# Nanobody designs against DhaS

The target was the dihydroxyacetone kinase transcriptional activator DhaS from Bacillota.

Target sequence: MSSSQITKKVLGDALKELMRSKPLNKISIQNIVDECGLNRQTFYYHFHDIYDLLGWIYEKEAVEKIAQYKSYKHWTEGFYHVFKYIEDNKSFCMNTLNSLGREHLDNYLYSVTYDLVLGVVYELSNNMKVKEEHKKFIANFYTLAFIGLIIQWMKNGMKEDPKIIIEDLSELIEGNFIKALQKYENEDDSQ

Starting nanobody, numbered sequentially along the chain: QVQLVETGGGLVQPGGSLKLSCAASGSTRGINLMGWYRQAPGKQRELVATMGLFGYPYSEDSVKGRFTISRDNAKNTVYLQMNSLKPEDTAVYYCNAERNFGGIESYWGQGTQVTVSS

The predicted pose of the binder on its target:
Amino acid sequence: MSSSQITKKVLGDALKELMRSKPLNKISIQNIVDECGLNRQTFYYHFHDIYDLLGWIYEKEAVEKIAQYKSYKHWTEGFYHVFKYIEDNKSFCMNTLNSLGREHLDNYLYSVTYDLVLGVVYELSNNMKVKEEHKKFIANFYTLAFIGLIIQWMKNGMKEDPKIIIEDLSELIEGNFIKALQKYENEDDSQ
Amino acid sequence: QVQLVETGGGLVQPGGSLKLSCAASGSTRGINLMGWYRQAPGKQRELVATMGLFGYPYSEDSVKGRFTISRDNAKNTVYLQMNSLKPEDTAVYYCNAERNFGGIESYWGQGTQVTVSS
Repeated sequence: MSSSQITKKVLGDALKELMRSKPLNKISIQNIVDECGLNRQTFYYHFHDIYDLLGWIYEKEAVEKIAQYKSYKHWTEGFYHVFKYIEDNKSFCMNTLNSLGREHLDNYLYSVTYDLVLGVVYELSNNMKVKEEHKKFIANFYTLAFIGLIIQWMKNGMKEDPKIIIEDLSELIEGNFIKALQKYENEDDSQ
Repeated sequence: QVQLVETGGGLVQPGGSLKLSCAASGSTRGINLMGWYRQAPGKQRELVATMGLFGYPYSEDSVKGRFTISRDNAKNTVYLQMNSLKPEDTAVYYCNAERNFGGIESYWGQGTQVTVSS
């Protein structure tokens, strides 16, 4: 890890700690640098503002924590790890959700969910003649739907057990990925 | 705007190796999918390999075991290690990046020529 990456991580950890007890809109750059023993000039060397730092946290830290679970035999296992990350970082994620920085949480949820769903779509369509635009449409549809369920779960206080939510979703959409792909294969072949 | 710059193409003998690199610059926050497509003369552009921020790779069957995609998120750079190259791999290789929800914004490099010939 470079010296710059170490400094960014120190600033990020400070912001996350402050977000445990203060809304993001009440945190100043001075608060952050005081928390980690740096100065404002060091902050501005790396980031334009607090929201830039927030985006960096989601892009780097959250992706790294999810990437450690690389055994995706079933899409439901991958989605469980998304729920677990949010539960394990509840204060940070809820603070983000209720702030002007919400787009960074939204981008994180989309990126990890889309990666999982698109991977499943590619695996299932491996020997099918389906246009790339249709595979991506299927993946996008389910990604947006699943994000909606995750956001709803967060807004309800994360009270429901993620395993139960994921099991219900799995039963509801069982075989739907294959049916959607088969429909497009018939249409794309006849074209 | 996102700009993609490919490097690493060239002429190589059958069985040889090349490593393609593609660096993204500009407004790169939110890029979630990066990958490689190729287009051989007289054929349509086809997916070769892709990788998201989560790091789950996908490769087309014709290149599985020979090509390996990797990604350095800190540098916004995607790589394609191409081994055991065959004449059939001759094509222009294009870097692709997608941003925002569902690939609404798609960006393409100008391409790099890979030629596999005796």

All structures here were computed, and each ranking reflects a predicted interface rather than a measured affinity.

Design 1. The starting nanobody, the first template, received serine in place of Leu53 and leucine in place of Phe54, both in CDR2. Leu53 had only grazed the target's Val63, Ser111 and Asp115, while Phe54 had rested on its Ile66, Val112 and Asp115. The design ranked better and became the template. Ser53 hydrogen-bonded to the target's Ser111 and, through its backbone, to Asp115. Leu54 kept the contacts of the phenylalanine, including a backbone bond to Asp115, and added the target's Ala67 and Leu116. A branched aliphatic side chain may fit this largely hydrophobic patch better than a flat ring, though either change could have supplied the gain.

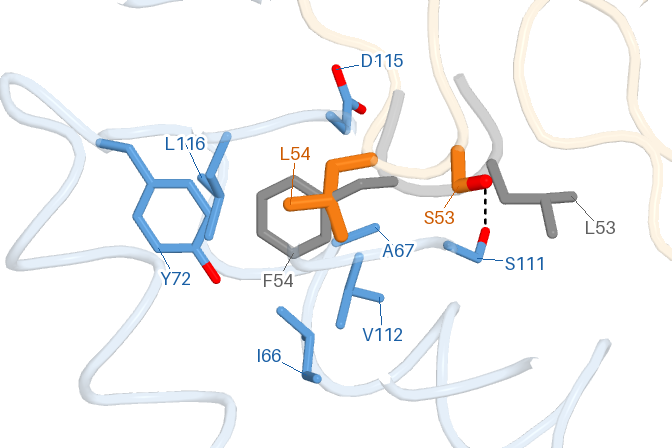
Serine in place of Leu53 and leucine in place of Phe54 near the target's Ile66, Ser111, Val112 and Asp115, with old side chains gray, new ones orange and target residues blue. Here and below, any dashes link polar atoms that lie close in one sampled model; the description keeps to bonds found in a majority of the models.

Design 2. Asparagine went in place of Tyr56, a CDR2 residue that lay against the target's Lys70. This ranked better and was carried forward as the template. Asn56 packed against the target's Asp115 and hydrogen-bonded to it, and the backbone of the binder's Gly55 gained a bond to the same aspartate. The smaller polar side chain probably let the loop settle around that carboxylate.

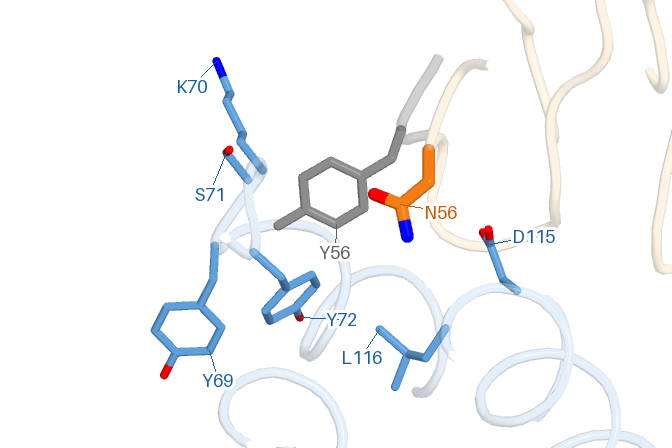
Asparagine in place of Tyr56, with the target's Lys70, Tyr72 and Asp115.

Design 3. The change was arginine in place of Gly52, which sat in CDR2 in faint contact with the target's Asp115. The design ranked far worse and was dropped. It could not be placed on the target with confidence. Although arginine can pair with aspartate, there was probably too little room for it where the loop approached the target's helix.

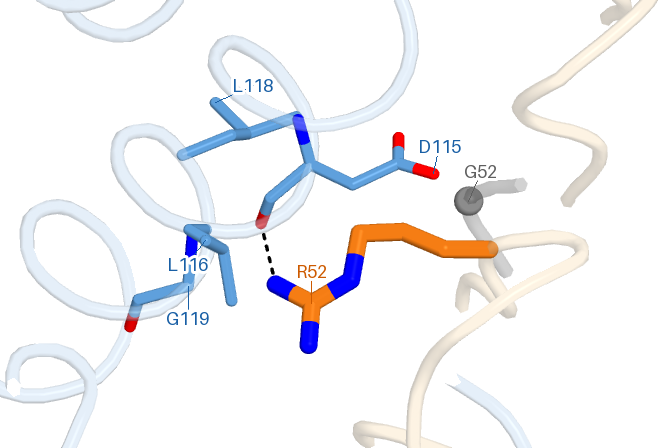
Arginine in place of Gly52, with the target's Asp115, Leu118 and Gly119.

Design 4. This design had serine in place of Asn32 in CDR1 and phenylalanine in place of Leu54. Asn32 had touched the target's Tyr110 and Ser111, and Leu54 had occupied the patch around its Ile66, Val112 and Leu116. Together the changes ranked far worse, so the template stayed. No reliable pose emerged. Serine offers less packing surface and the ring may have fitted less well, but the starting nanobody had accommodated Phe54, so the ring alone was not an obvious cause.

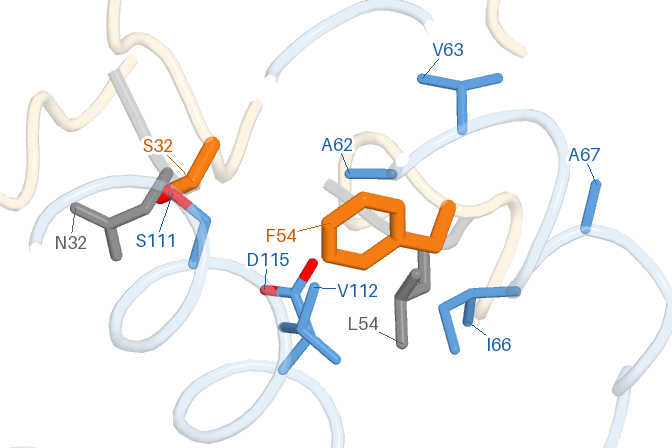
Serine in place of Asn32 and phenylalanine in place of Leu54, with the target's Ile66, Ser111, Val112 and Asp115.

Design 5. Tryptophan in place of Thr50 was combined with valine in place of Tyr58. Both CDR2 residues had faced the target's Tyr122, the threonine brushing it and the tyrosine packing against it. The result ranked far worse and was not kept. Trp50 reached the target's Leu118, Gly119 and Tyr122, and Val58 still touched Tyr122. Elsewhere, the binder's Asn32 lost the target's Tyr110, Ser53 stopped packing on Ser111, and Asn56 lost its bond to Asp115. The bulky indole may have shifted the nanobody, or the missing tyrosine ring may have been enough to explain the fall.

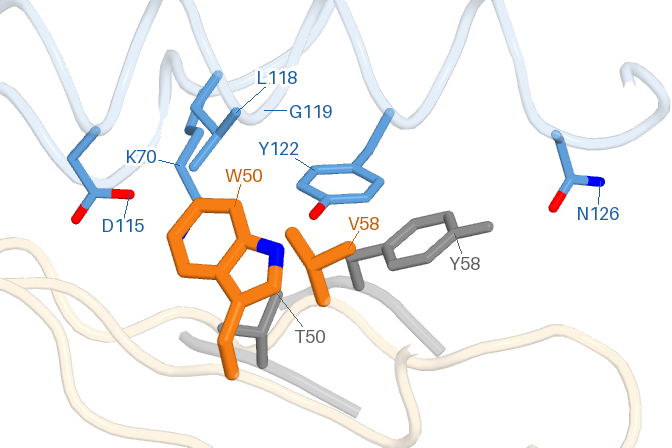
Tryptophan in place of Thr50 and valine in place of Tyr58, with the target's Leu118, Gly119 and Tyr122.

Design 6. The changes were glutamate in place of Ser53 and tyrosine in place of Leu54. Ser53 had lain against the target's Ser111 and Leu54 in the hydrophobic patch, each with a backbone bond to the target's Asp115. This pair ranked far worse, leaving the template as it was. The prediction gave no dependable pose. Glutamate would bring negative charge near the target's Glu59 and Asp115, and tyrosine would put a large polar ring among aliphatic side chains. Either could have been responsible.

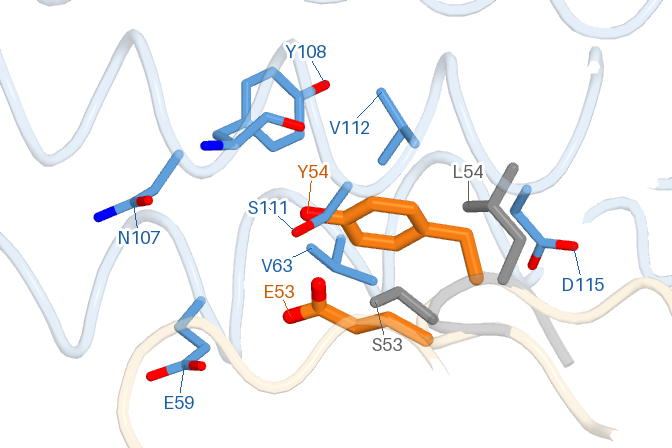
Glutamate in place of Ser53 and tyrosine in place of Leu54, laid onto the template's pose beside the target's Glu59, Val63, Val112 and Asp115.

Design 7. Arginine was put in place of Asn56, the residue that packed on and hydrogen-bonded to the target's Asp115. The design ranked about level with the template, which was retained. Arg56 lay against the target's Tyr72 instead, and the binder's Gly55 lost its backbone bond to Asp115. The new packing may have offset these losses, which suggested that the asparagine's bond was replaceable.

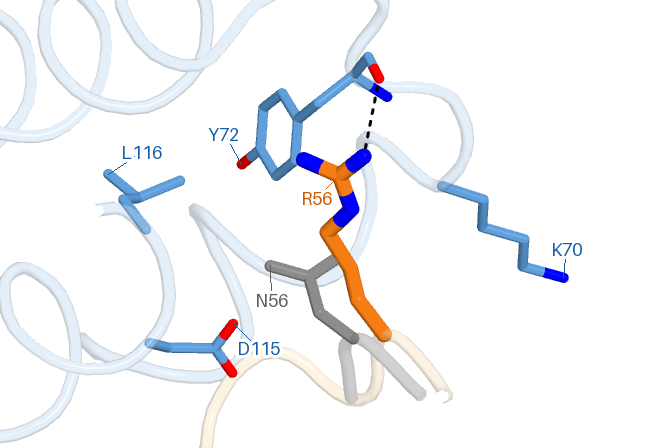
Arginine in place of Asn56, with the target's Lys70, Tyr72 and Asp115.

Design 8. Asparagine in place of Arg29 in CDR1 came with histidine in place of Phe101 in CDR3. Arg29 had formed salt bridges with the target's Asp52 and Glu59 and touched its Gly55, and Phe101 had rested on its Asp106. The ranking hardly moved, and neither change was adopted. Asn29 only skimmed the target's Glu59 and His101 found no stable partner, while the binder's Ile104 picked up the target's Asn140. The salt bridges apparently added little, perhaps because water competes well for exposed charges.

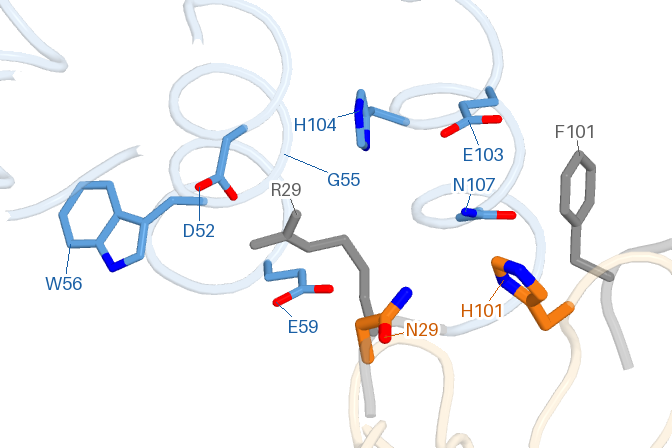
Asparagine in place of Arg29 and histidine in place of Phe101, with the target's Asp52, Glu59, Glu103 and Asn107.

Design 9. Two glycines were exchanged, with alanine in place of Gly30 in CDR1 and phenylalanine in place of Gly52. Gly30 had made marginal contact with the target's Glu59, Asn107 and Ser111, and Gly52 with its Asp115. The design ranked far worse and was set aside. Its position on the target was uncertain. Crowding at position 52 was a likely cause, as in design 3, although the alanine's share was unknown.

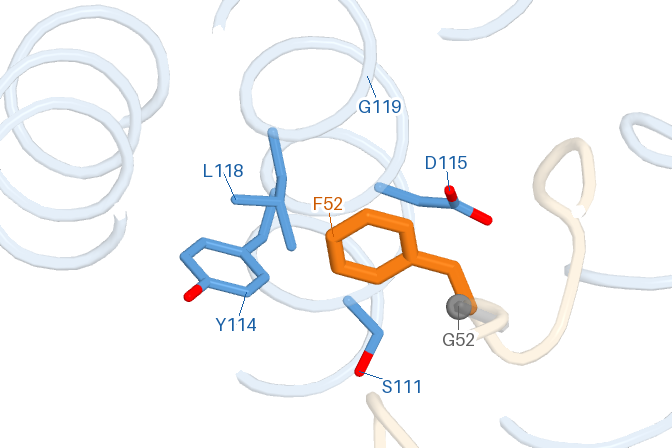
Phenylalanine in place of Gly52, laid onto the template's pose beside the target's Tyr114, Asp115 and Leu118.

Design 10. Serine went in place of Leu54 and glycine in place of Asn56. The leucine had covered the target's hydrophobic patch, and the asparagine had bonded to its Asp115. Against the template, which remained in use, this ranked far worse. No convincing complex was predicted. Trimming both side chains removed nonpolar surface and a polar contact at once, and probably left CDR2 more flexible.

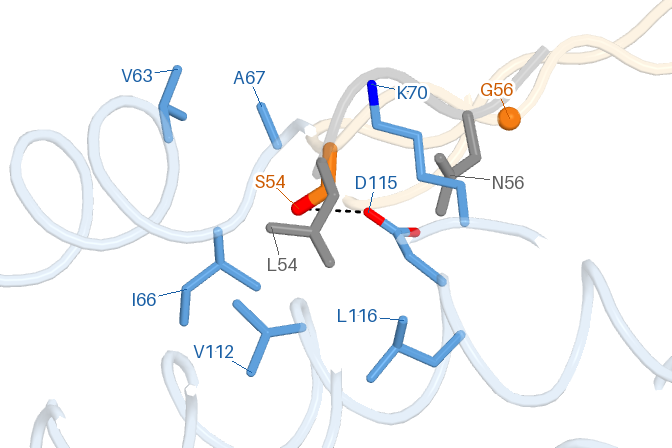
Serine in place of Leu54 and glycine in place of Asn56, with the target's Ile66, Val112, Asp115 and Leu116.

Design 11. The binder received valine in place of Asn32 and phenylalanine in place of Ser53. Asn32 had touched the target's Tyr110 and Ser111, and Ser53 its Ser111 and Asp115. The combination ranked better and became the new template. Val32 kept the asparagine's partners and added the target's Tyr114. Phe53 spread across the target's Glu59, Val63, Ser111 and Val112 while preserving the backbone bond to Asp115. The binder's Leu47 lost contact with the target's Tyr122, and Phe101 with Asp106. Greater nonpolar coverage of the helices around the target's Ser111 probably outweighed those losses.

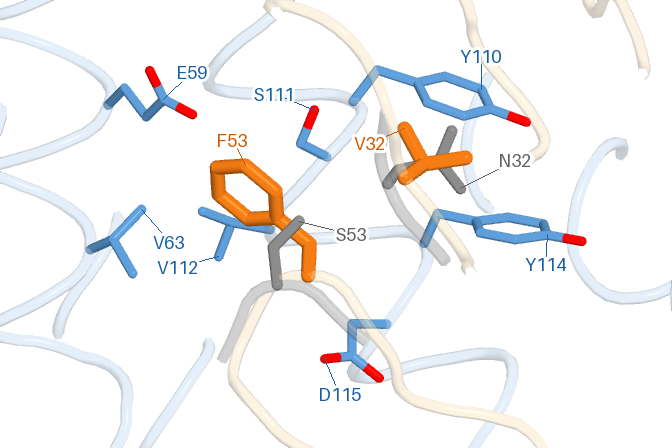
Valine in place of Asn32 and phenylalanine in place of Ser53, with the target's Val63, Tyr110, Ser111, Val112 and Tyr114.

Design 12. Asparagine in place of Val32 was paired with phenylalanine in place of Tyr58. Val32 had packed on the target's Tyr110, Ser111 and Tyr114, and Tyr58 on its Tyr122. This ranked worse, and the template was kept. Asn32 did not reach the target's Tyr114, whereas Phe58 still lay on Tyr122. CDR3 also rearranged: Asn100 left the target's Tyr110, Phe101 moved from Glu103 to Tyr110, and the backbone of Gly102 bonded to Tyr110 and Asn140. Those new bonds apparently did not compensate for the lost packing.

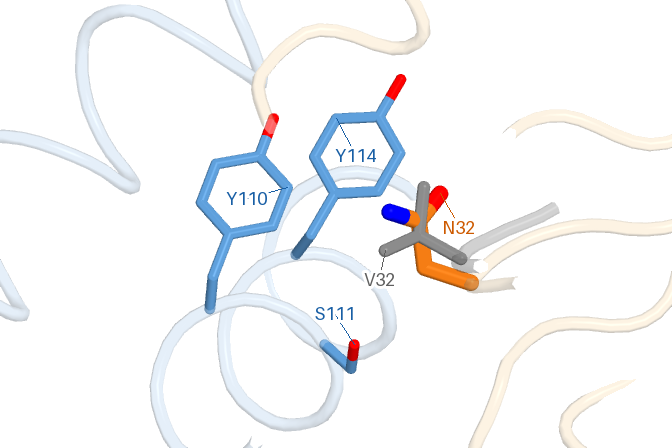
Asparagine in place of Val32, with the target's Tyr110, Ser111 and Tyr114.

Design 13. The only change was asparagine in place of Val32, which had sat against the target's Tyr110, Ser111 and Tyr114. It ranked worse and was not adopted. Asn32 retained only the target's Ser111. In CDR1, Arg29 gained packing on the target's Trp56 and Glu59, and Gly30 a backbone bond to Glu59. In CDR3, Glu98, Asn100 and Phe101 lost packing on the target's Lys136, Tyr110 and Glu103, respectively. This isolated a benefit of valine, probably its nonpolar fit against the target's tyrosines, and suggested that Phe58 had cost little in design 12.

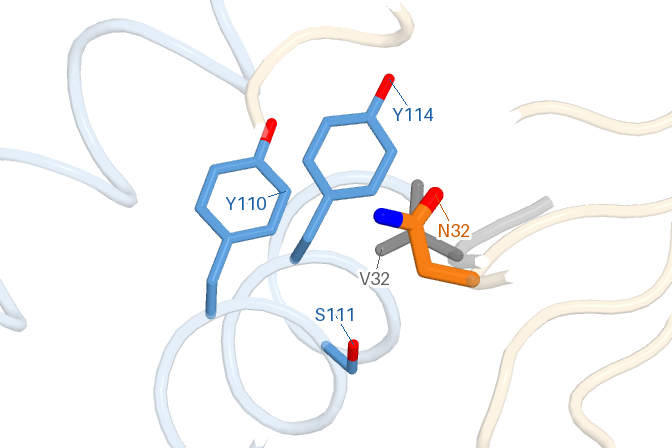
Asparagine in place of Val32 as a single change, with the target's Tyr110, Ser111 and Tyr114.

Design 14. This design carried threonine in place of Val32 and tyrosine in place of Asn56. Val32 had contacted the target's Tyr110, Ser111 and Tyr114. In this template, Asn56 touched the target's Lys70 and Asp115 and bonded to the Lys70 backbone. The pair ranked far worse and was discarded. Thr32, shaped like valine but more polar, missed the target's Tyr114. Tyr56 left Asp115, packed on the target's Lys70, Tyr72 and Leu116, and bonded to the backbone of its Tyr69. Both changes may have contributed, since a polar residue at 32 and tyrosine at 56 had each ranked lower before.

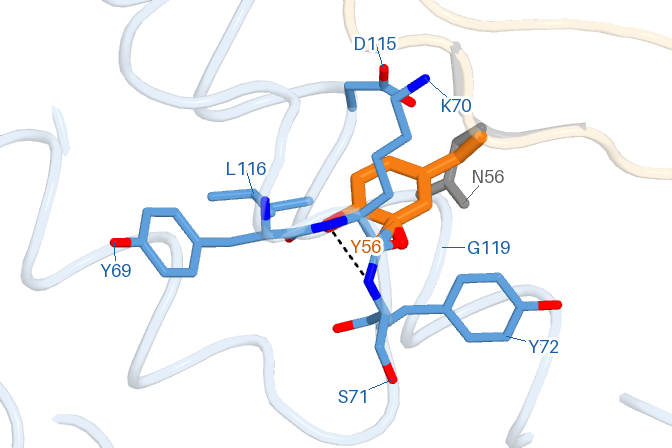
Tyrosine in place of Asn56, with the target's Tyr69, Lys70, Tyr72 and Leu116.

Design 15. Tyrosine was tried in place of Gly52, which had only slight contact with the target's Asp115. The design ranked far worse, so the glycine stayed. Tyr52 packed on the target's Tyr72, Asp115, Gly119 and Tyr122. The binder's Leu33 and Glu98 gained contacts with the target's Tyr114, and Leu47 with Tyr122. However, Leu54 lost its backbone bond to the target's Asp115 and its packing on Leu116, and Asn56 came off Asp115. The ring seemed to pry CDR2 from its seat, consistent with the other large residues tried here.

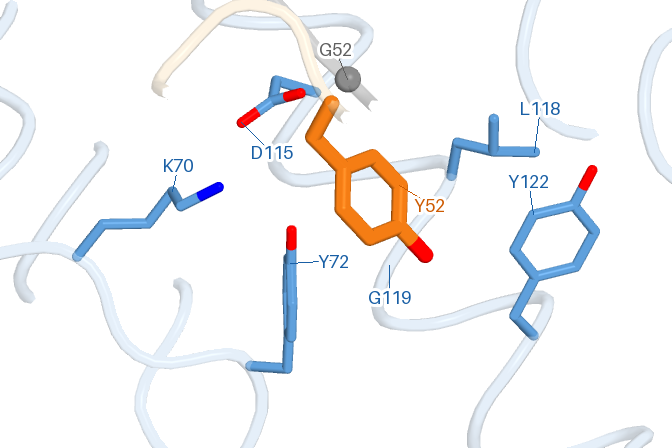
Tyrosine in place of Gly52, with the target's Tyr72, Asp115, Gly119 and Tyr122.

Design 16. Aspartate went in place of Asn100, a CDR3 residue lying against the target's Tyr110. It ranked far worse and was not carried forward. The model found no trustworthy pose. Since the two side chains are similar in size, the likely cause was the added negative charge or the lost amide donor, though the contacts did not show which.

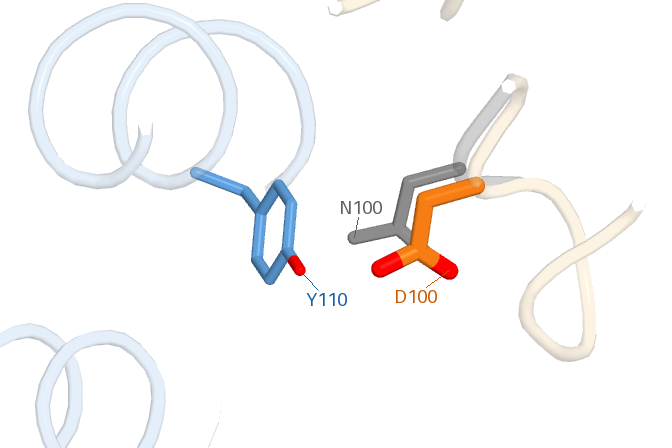
Aspartate in place of Asn100, laid onto the template's pose beside the target's Tyr110.

Design 17. Valine was placed alone in place of Tyr58, whose ring had packed on the target's Tyr122. The design ranked far worse, and the template stood. Val58 still touched the target's Tyr122, so the list of partners did not explain the fall. A short branched side chain probably could not match the broad contact of an aromatic ring. This also meant that design 5 could not be blamed on its tryptophan.

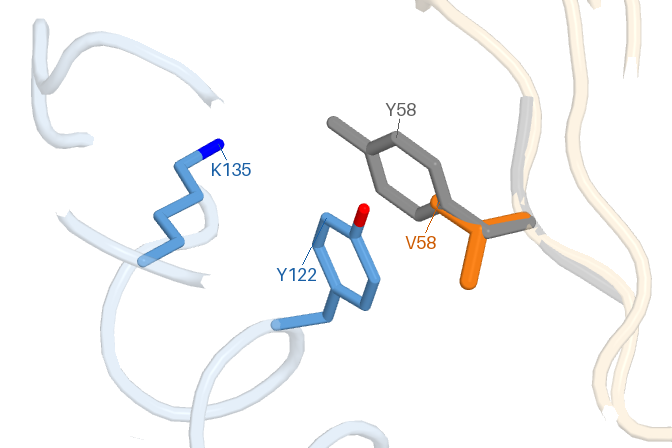
Valine in place of Tyr58, with the target's Tyr122 and Lys135.

Design 11 was the best overall and ranked far better than the starting nanobody, with a confidently predicted interface. It carried valine in place of Asn32, phenylalanine in place of Leu53, leucine in place of Phe54 and asparagine in place of Tyr56.

Final sequence: QVQLVETGGGLVQPGGSLKLSCAASGSTRGIVLMGWYRQAPGKQRELVATMGFLGNPYSEDSVKGRFTISRDNAKNTVYLQMNSLKPEDTAVYYCNAERNFGGIESYWGQGTQVTVSS

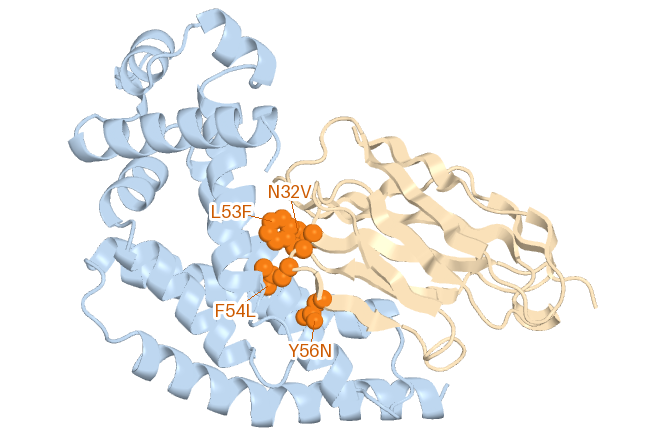
The whole final complex, with the target pale blue, the binder pale orange and the side chains that differ from the start as orange spheres.

The predictions favored a binder that seated CDR2 closely on the target's Asp115, with backbone bonds from positions 53 and 54 and nonpolar packing around them. The best combination placed Phe53 over the target's Val63 and Val112, and Leu54 among its Ile66, Ala67, Val112 and Leu116, although neither change was tested alone. Binder position 32 favored valine against the target's Tyr110 and Tyr114, and position 58 an aromatic ring against its Tyr122. Position 56 accepted asparagine or arginine, with asparagine ranking above tyrosine. The salt bridges of the binder's Arg29 appeared dispensable, and the contacts of its Tyr37 and Glu98 with the target's Lys136 were never tested directly.

The predictions argued against large side chains in place of the binder's Gly52, asparagine at 32, valine at 58 and aspartate at 100. Glutamate at 53 and serine or tyrosine at 54 were also suspect, though seen only in paired changes. Added contacts did not help in designs that loosened the modelled fit of CDR2 around the target's Asp115.